Client: The target is an SCP2 sterol-binding domain-containing protein from an Alphaproteobacteria bacterium: MYSVGMSLEDLQQKIMTKLSLAPPLGAKIKFDCGEDGLILLDGTGPAPVFSTGAAAEAEADTTMHCTAETLRGIAAGTTDPTLAYMTGSLRIEGSLGYALKLAGILGD

The starting nanobody, numbered sequentially along its chain, is: DVQLQESGGGLVQAGGSLRLSCAASGSISSILATGWWRQAPGKEREFVARIKYGGSRLLADSVKGRFTISIDSAENTLALQMNRLKPEDTAVYYCFAIDDELYWGQGTQVTVSS

In silico complex, binder last:
Amino acid sequence: MYSVGMSLEDLQQKIMTKLSLAPPLGAKIKFDCGEDGLILLDGTGPAPVFSTGAAAEAEADTTMHCTAETLRGIAAGTTDPTLAYMTGSLRIEGSLGYALKLAGILGD
Amino acid sequence: DVQLQESGGGLVQAGGSLRLSCAASGSISSILATGWWRQAPGKEREFVARIKYGGSRLLADSVKGRFTISIDSAENTLALQMNRLKPEDTAVYYCFAIDDELYWGQGTQVTVSS
């Protein structure tokens, strides 16, 4: 309903842009947005690589569970990722360090 | 594991100032974020302020311009300077730190009388 303005594809492009301006992440991070889909970000190489579908089921160092709206807010800088984690809007399995590093890159 | 200990709470008249400190001990590798929440009687916890890795600060709108969050390098502690205190600032203040997981302090009472 209200998510007409930004798709997961637009969100991936925002993440790509932000990561291109930062040092390599050094990890694989999975975004589990429930019914909105699963995205694997491979940040181990010189440039980030996104995978969807079956390729997104590969192992990752960290999985971030949140709604697509929460992820969009983090990427837009309107949702503080530290607060999202502390309130439960962002659940993190695996490395907190990589997840919060990524979220910081996206929101700054 | 990390243990956090707050200090500096107490009773102060409206318009006054207090400085809270939070000391961390235990197995610390690196702090990703640290800051303060508060809880007034009968209310849900409320975010106050945090510093994240890289030094970026965030304060709640209700305390902007009155509170300052900082790292006290001389004592290697997190500090919250609270100025122009109001009765509505009365609460138990809890520090937190995020390292390998989320850690909370025991809390320190701040009471602001009118």
């Amino acid at each position: 309903m209200y998510s007409v303005g930004m798709s997961l594809e637009d969100l991936q492009q925002k993440i790509m842009t932000k990561l291109s301006l930062a040092p390599p992440l050094g990890a694989k991070i999975k975004f589990d947005c429930g019914e909105d889909g699963l995205i694997l970000l491979d940040g181990t190489g010189p440039a980030p690589v996104f995978s969807t579908g079956a390729a997104a089921e590969a192992e990752a160092d960290t999985t971030m569970h949140c709604t697509a709206e929460t992820l969009r807010g983090i990427a837009a800088g309107t949702t503080d990722p530290t607060l999202a984690y502390m309130t439960g809007s962002l659940r993190i399995e695996g490395s907190l360090g990589y997840a919060l590093k990524l979220a910081g890159i996206l929101g700054d | 594991d990390v243990q956090l200990q707050e200090s500096g709470g107490g009773l102060v008249q409206a318009g006054g100032s207090l400085r809270l400190s939070c000391a961390a001990s235990g197995s610390i590798s690196s702090i990703l974020a640290t800051g303060w929440w508060r809880q007034a009687p009968g209310k849900e916890r409320e975010f106050v302020a945090r510093i994240k890795y890289g030094g970026s600060r965030l304060l709640a709108d209700s305390v902007k311009g009155r509170f300052t969050i900082s790292i006290d390098s001389a004592e290697n502690t997190l500090a919250l300077q609270m100025n122009r205190l109001k009765p509505e600032d009365t609460a138990v203040y809890y520090c937190f730190a995020i390292d390998d997981e989320l850690y909370w302090g025991q809390g320190t009472q701040v009471t602001v009388s009118s």

Consultant: Every structure and binding effect discussed here is computed rather than measured.

Client: What does R50L do? The binder's Arg50, in CDR2, forms a salt bridge with target Asp80 and rests against Thr82.

Consultant: Predicted affinity is about the same, so the baseline stays. Leu50 contacts target Thr82 and Leu83, while binder Lys52 moves its salt bridge from target Asp108 to Asp80. These changes may offset the loss of arginine.

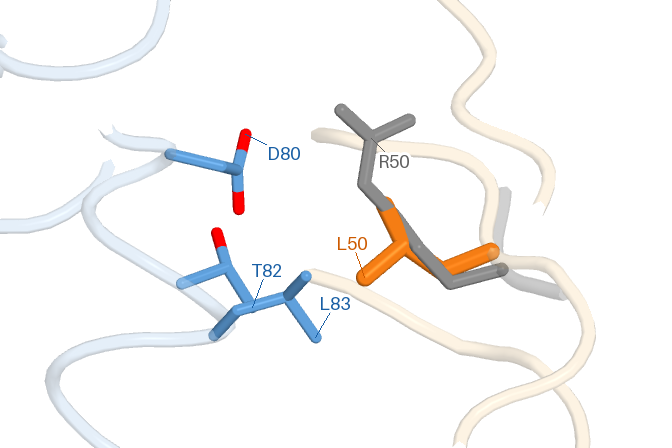
R50L beside target Asp80, Thr82 and Leu83, with the old side chain gray, the new one orange and target residues blue. Throughout, dashed lines are the polar contacts of just the one model drawn; only those that persist from model to model count as bonds in the text.

Client: And L32E/L102F? Leu32 in CDR1 lies against target Leu96, Gly97 and Leu100, and Leu102 in CDR3 meets target Met86.

Consultant: The pair is predicted to destabilize the complex severely, leaving no reliable pose. A charge against a nonpolar patch could be costly, but either mutation might be responsible.

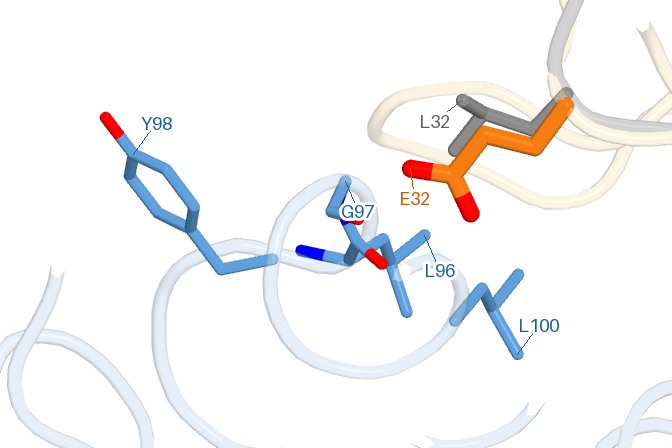
L32E overlaid on the earlier pose, with target Leu96, Gly97, Tyr98 and Leu100.

Client: What about L58K/F96L? Leu58 in CDR2 touches target Asp80, and Phe96 in CDR3 touches target Thr82 and Met86.

Consultant: Predicted affinity is far lower. The binder cannot be placed with confidence, so contacts cannot explain the drop, and the two effects cannot be separated.

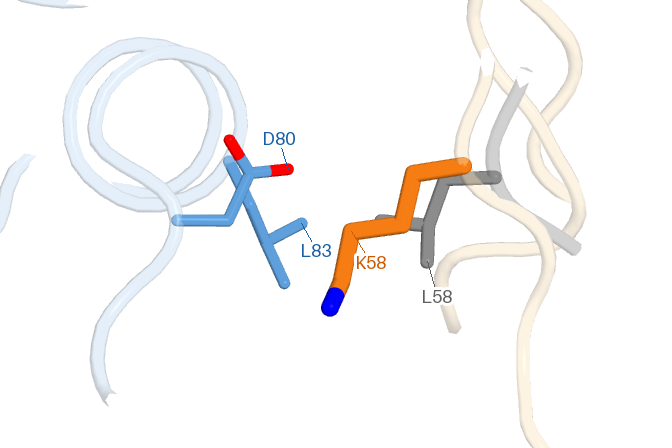
L58K with target Asp80 and Leu83.

Client: How does D99K/E101G fare? Both acidic CDR3 residues only graze target Leu96.

Consultant: Predicted affinity is higher, and this variant becomes the baseline. Lys99 still grazes target Leu96, and Gly101 brushes Tyr85 and Leu96. Binder Leu32 loses target Leu100, and binder Lys52 loses its bridge to Asp108. The contacts don't explain the gain, though less negative charge or a more flexible loop might contribute.

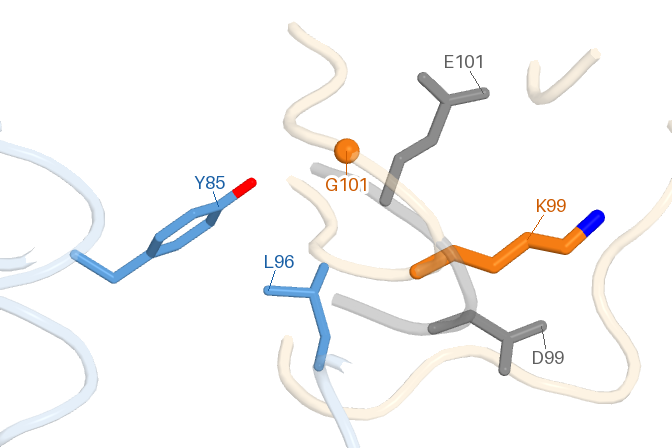
D99K/E101G with target Tyr85 and Leu96.

Client: What happens with K52F? Lys52 in CDR2 now makes only faint contact with target Thr82.

Consultant: It is predicted to stabilize the complex and is carried forward. Phe52 sits on target Leu100 and Gly104, while binder Tyr53 and Phe96 gain packing against target Lys101 and Thr82, respectively. Glycine has no side chain, so it probably leaves room for a flat ring on the helix.

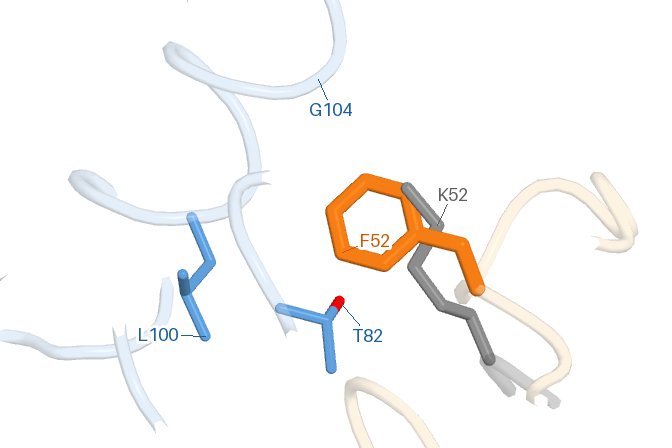
K52F with target Thr82, Leu100 and Gly104.

Client: And D100Q? The binder's Asp100, in CDR3, skims target Leu96.

Consultant: Predicted affinity is essentially unchanged, so the baseline keeps Asp100. Glutamine makes the same marginal contact, suggesting that this charge matters little.

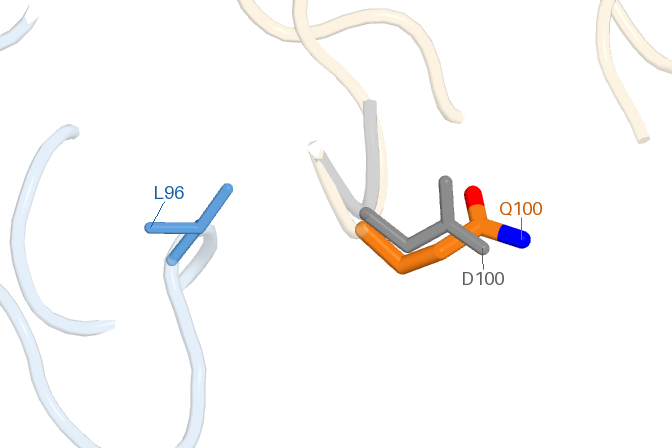
D100Q with target Leu96.

Client: What about G101A, where binder Gly101 brushes target Tyr85 and Leu96?

Consultant: The variant is level with the baseline in predicted affinity, and Gly101 stays. Alanine grazes only Leu96, while binder Leu32 picks up target Lys101. Glycine's special flexibility seems unnecessary here.

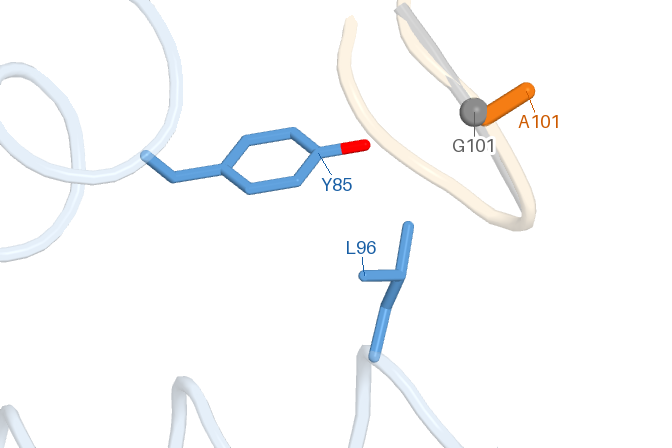
G101A with target Tyr85 and Leu96.

Client: Ala33 in CDR1 scarcely reaches target Thr82. What does A33W do?

Consultant: It is predicted to destabilize the complex strongly. Trp33 reaches target Pro81, Thr82, Leu100, Ala103 and Gly104, but binder Leu32, Phe52 and Tyr53 lose target Leu96, Leu100 and Lys101, respectively. The large ring probably gains its contacts by displacing its neighbors.

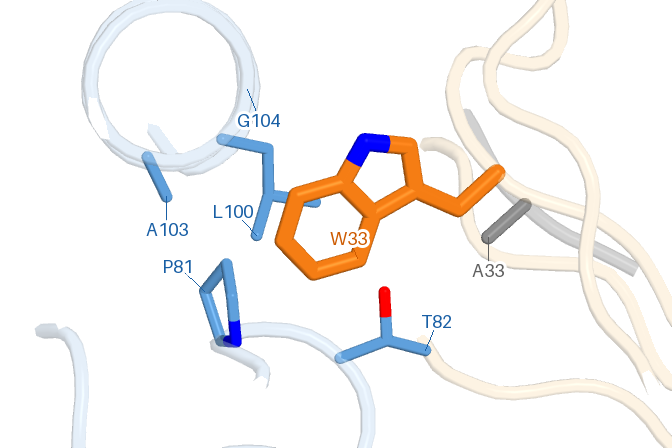
A33W with target Pro81, Thr82, Leu100, Ala103 and Gly104.

Client: How about F52L, replacing the binder ring that covers target Leu100 and Gly104?

Consultant: Predicted affinity is lower. Leu52 meets target Ala103 instead, and binder Trp37, Tyr53 and Phe96 lose packing, although binder Ile98 gains target Leu100. Hydrophobicity alone appears insufficient, perhaps because a branched side chain fits the helix less well than a flat one.

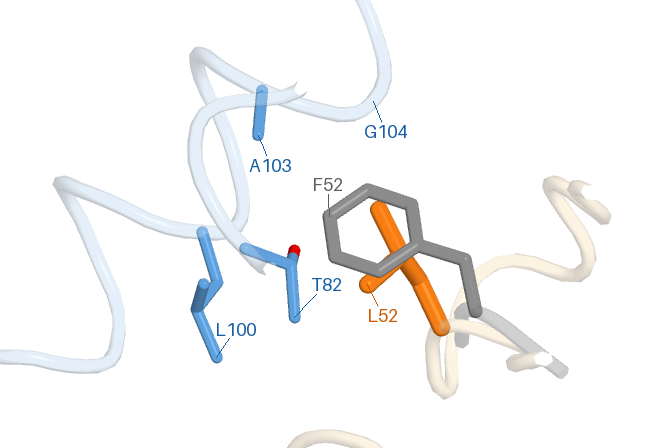
F52L with target Thr82, Leu100, Ala103 and Gly104.

Client: And L32W? Binder Leu32 currently rests on target Leu96 and Gly97.

Consultant: This variant has much lower predicted affinity. Trp32 keeps Gly97 but trades Leu96 for target Leu100 and Lys101, the same residues that binder Phe52 and Tyr53 lose. As at position 33, bulk in CDR1 seems to compete with CDR2.

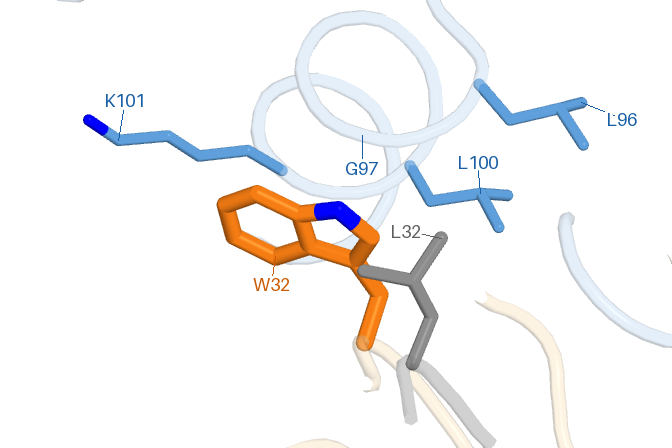
L32W with target Leu96, Gly97, Leu100 and Lys101.

Client: What of Y53F/D100N? Tyr53 in CDR2 leans on target Lys101, and binder Asp100 skims target Leu96.

Consultant: Predicted affinity holds steady, and the baseline is retained. Both replacements preserve those contacts, which suggests that the tyrosine hydroxyl is dispensable.

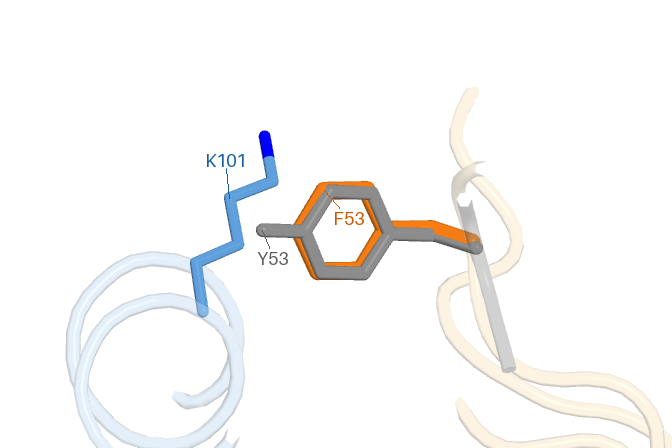
Y53F with target Lys101.

Client: Ile98 in CDR3 sits against target Tyr85 and Met86. How does I98F fare?

Consultant: Predicted affinity is far lower, and no dependable pose emerges. The space beside these helical residues may be too tight for a ring, though there are no new contacts to confirm that.

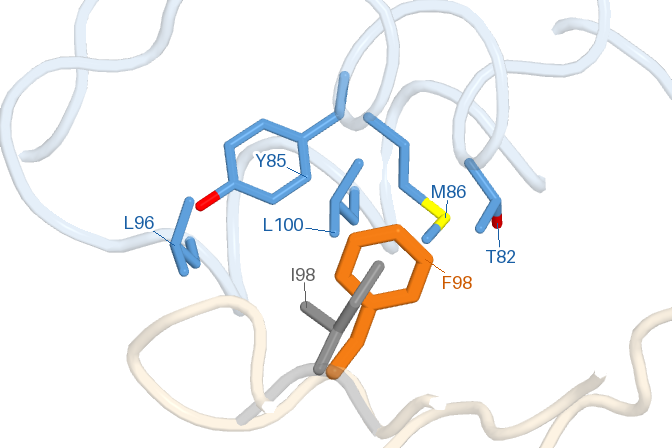
I98F overlaid on the earlier pose, with target Thr82, Tyr85, Met86, Leu96 and Leu100.

Client: What does Y53E do, given that binder Tyr53 lies against target Lys101?

Consultant: It is predicted to destabilize the complex greatly. Glu53 makes no lasting target contact despite the opposite charges, and binder Phe52 loses target Leu100. The lysine may serve mainly as a packing surface for a ring.

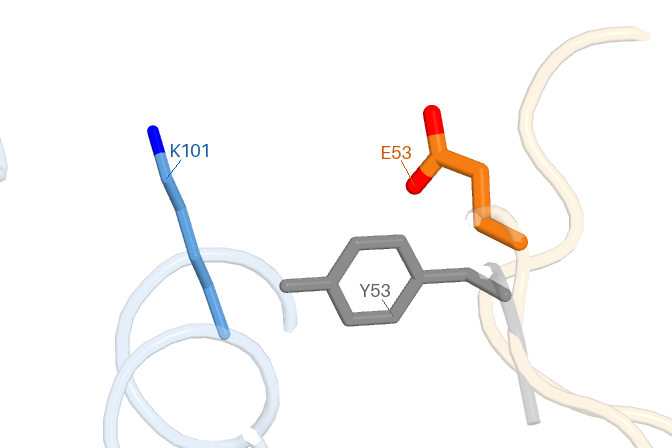
Y53E with target Lys101.

Client: And R50G? Binder Arg50 still pairs with target Asp80 and touches Thr82.

Consultant: Predicted affinity is much lower, with no trustworthy pose. Since leucine is tolerated in the starting design, the likely problem is lost side-chain bulk or a looser backbone, more than lost charge.

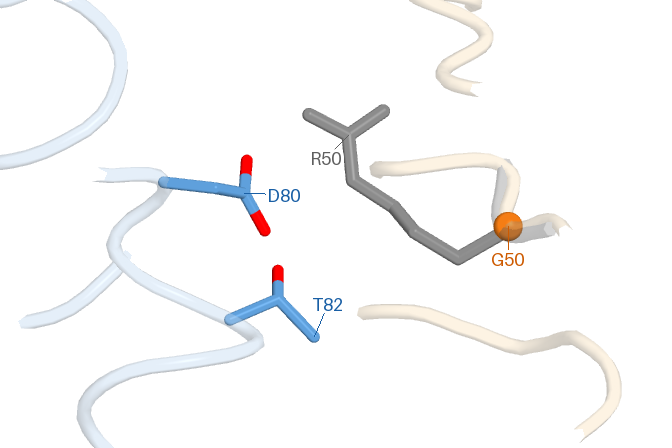
R50G overlaid on the earlier pose, with target Asp80 and Thr82.

Client: What about I31L? Ile31 in CDR1 has no consistent contact with the target.

Consultant: The mutation is predicted to stabilize the complex and joins the baseline. Leu31 has no consistent contact either, so the interface offers no explanation. An effect on the loop's shape is possible.

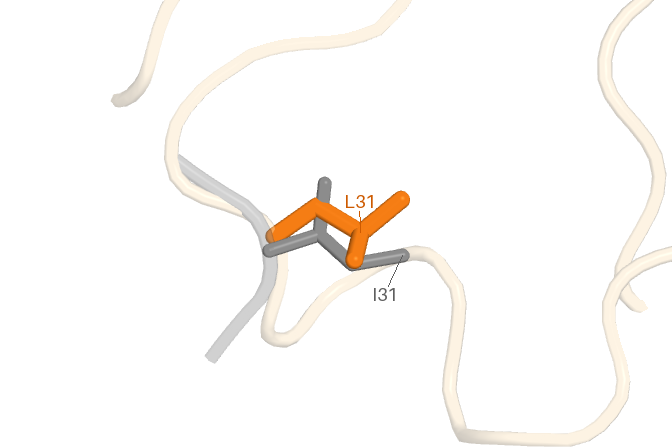
I31L, with no target residue close enough to be drawn.

Client: How does Y53W/F96I do? Binder Tyr53 contacts target Lys101, and binder Phe96 contacts target Thr82 and Met86.

Consultant: Together they give lower predicted affinity. Trp53 keeps Lys101, while Ile96 holds only Met86. Nearby contacts rearrange, with binder Phe47 gaining target Met86 and binder Trp104 losing it. Poorer packing around position 96 is plausible, but neither mutation is tested alone.

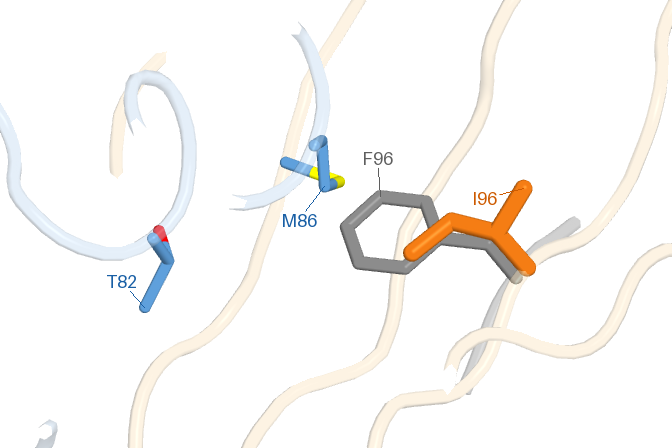
F96I with target Thr82 and Met86.

Client: And F52Y, which adds a hydroxyl to the binder ring on target Leu100 and Gly104?

Consultant: It is predicted to destabilize the complex. Tyr52 keeps Gly104 but exchanges packing against Leu100 for a hydrogen bond to its backbone. That bond may not repay the lost packing and the cost of stripping water from the hydroxyl.

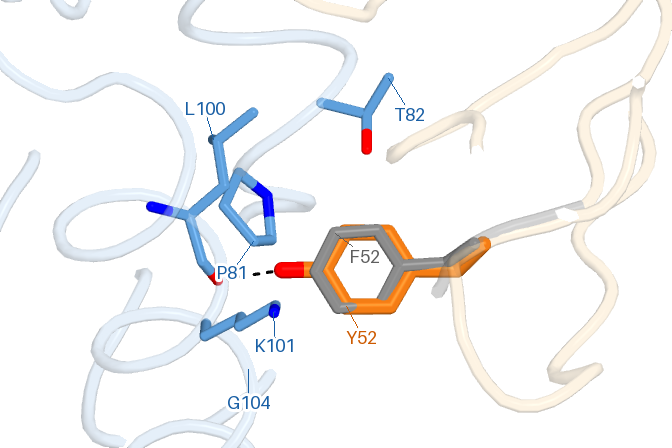
F52Y with target Pro81, Thr82, Leu100, Lys101 and Gly104.

Client: Which design is best overall?

Consultant: The one carrying I31L/K52F/D99K/E101G. Its predicted affinity is far higher than the starting design's, and its interface is modelled with confidence. Its sequence is: DVQLQESGGGLVQAGGSLRLSCAASGSISSLLATGWWRQAPGKEREFVARIFYGGSRLLADSVKGRFTISIDSAENTLALQMNRLKPEDTAVYYCFAIKDGLYWGQGTQVTVSS

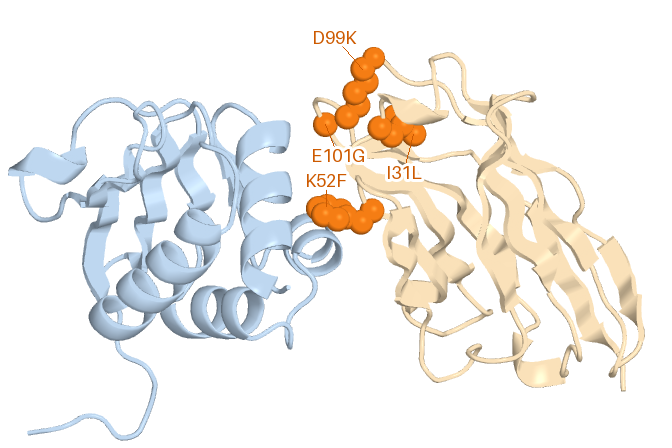
The final complex, with the target pale blue, the binder pale orange and the side chains that differ from the start as orange spheres.

Client: So what does this target want from a binder?

Consultant: The predictions favor mostly nonpolar packing on two helical patches. Target Thr82, Leu83, Tyr85 and Met86 are covered by the binder's framework aromatics Trp37, Phe47 and Trp104, together with CDR3's Phe96, Ile98 and Leu102. Alongside, binder Arg50 and Leu58 meet target Asp80, and position 50 appears to need a substantial side chain, though not necessarily a charged one.

On the other patch, the predictions favor binder Leu32 against target Leu96 and Gly97, phenylalanine at 52 over target Leu100 and Gly104, and tyrosine or phenylalanine at 53 against target Lys101. At the binder's periphery they favor Leu31 and the Lys99/Gly101 pair, while its position 100 tolerates neutral amides. They argue against tryptophan at binder positions 32 and 33, glycine at 50, leucine or tyrosine at 52, glutamate at 53 and phenylalanine at 98.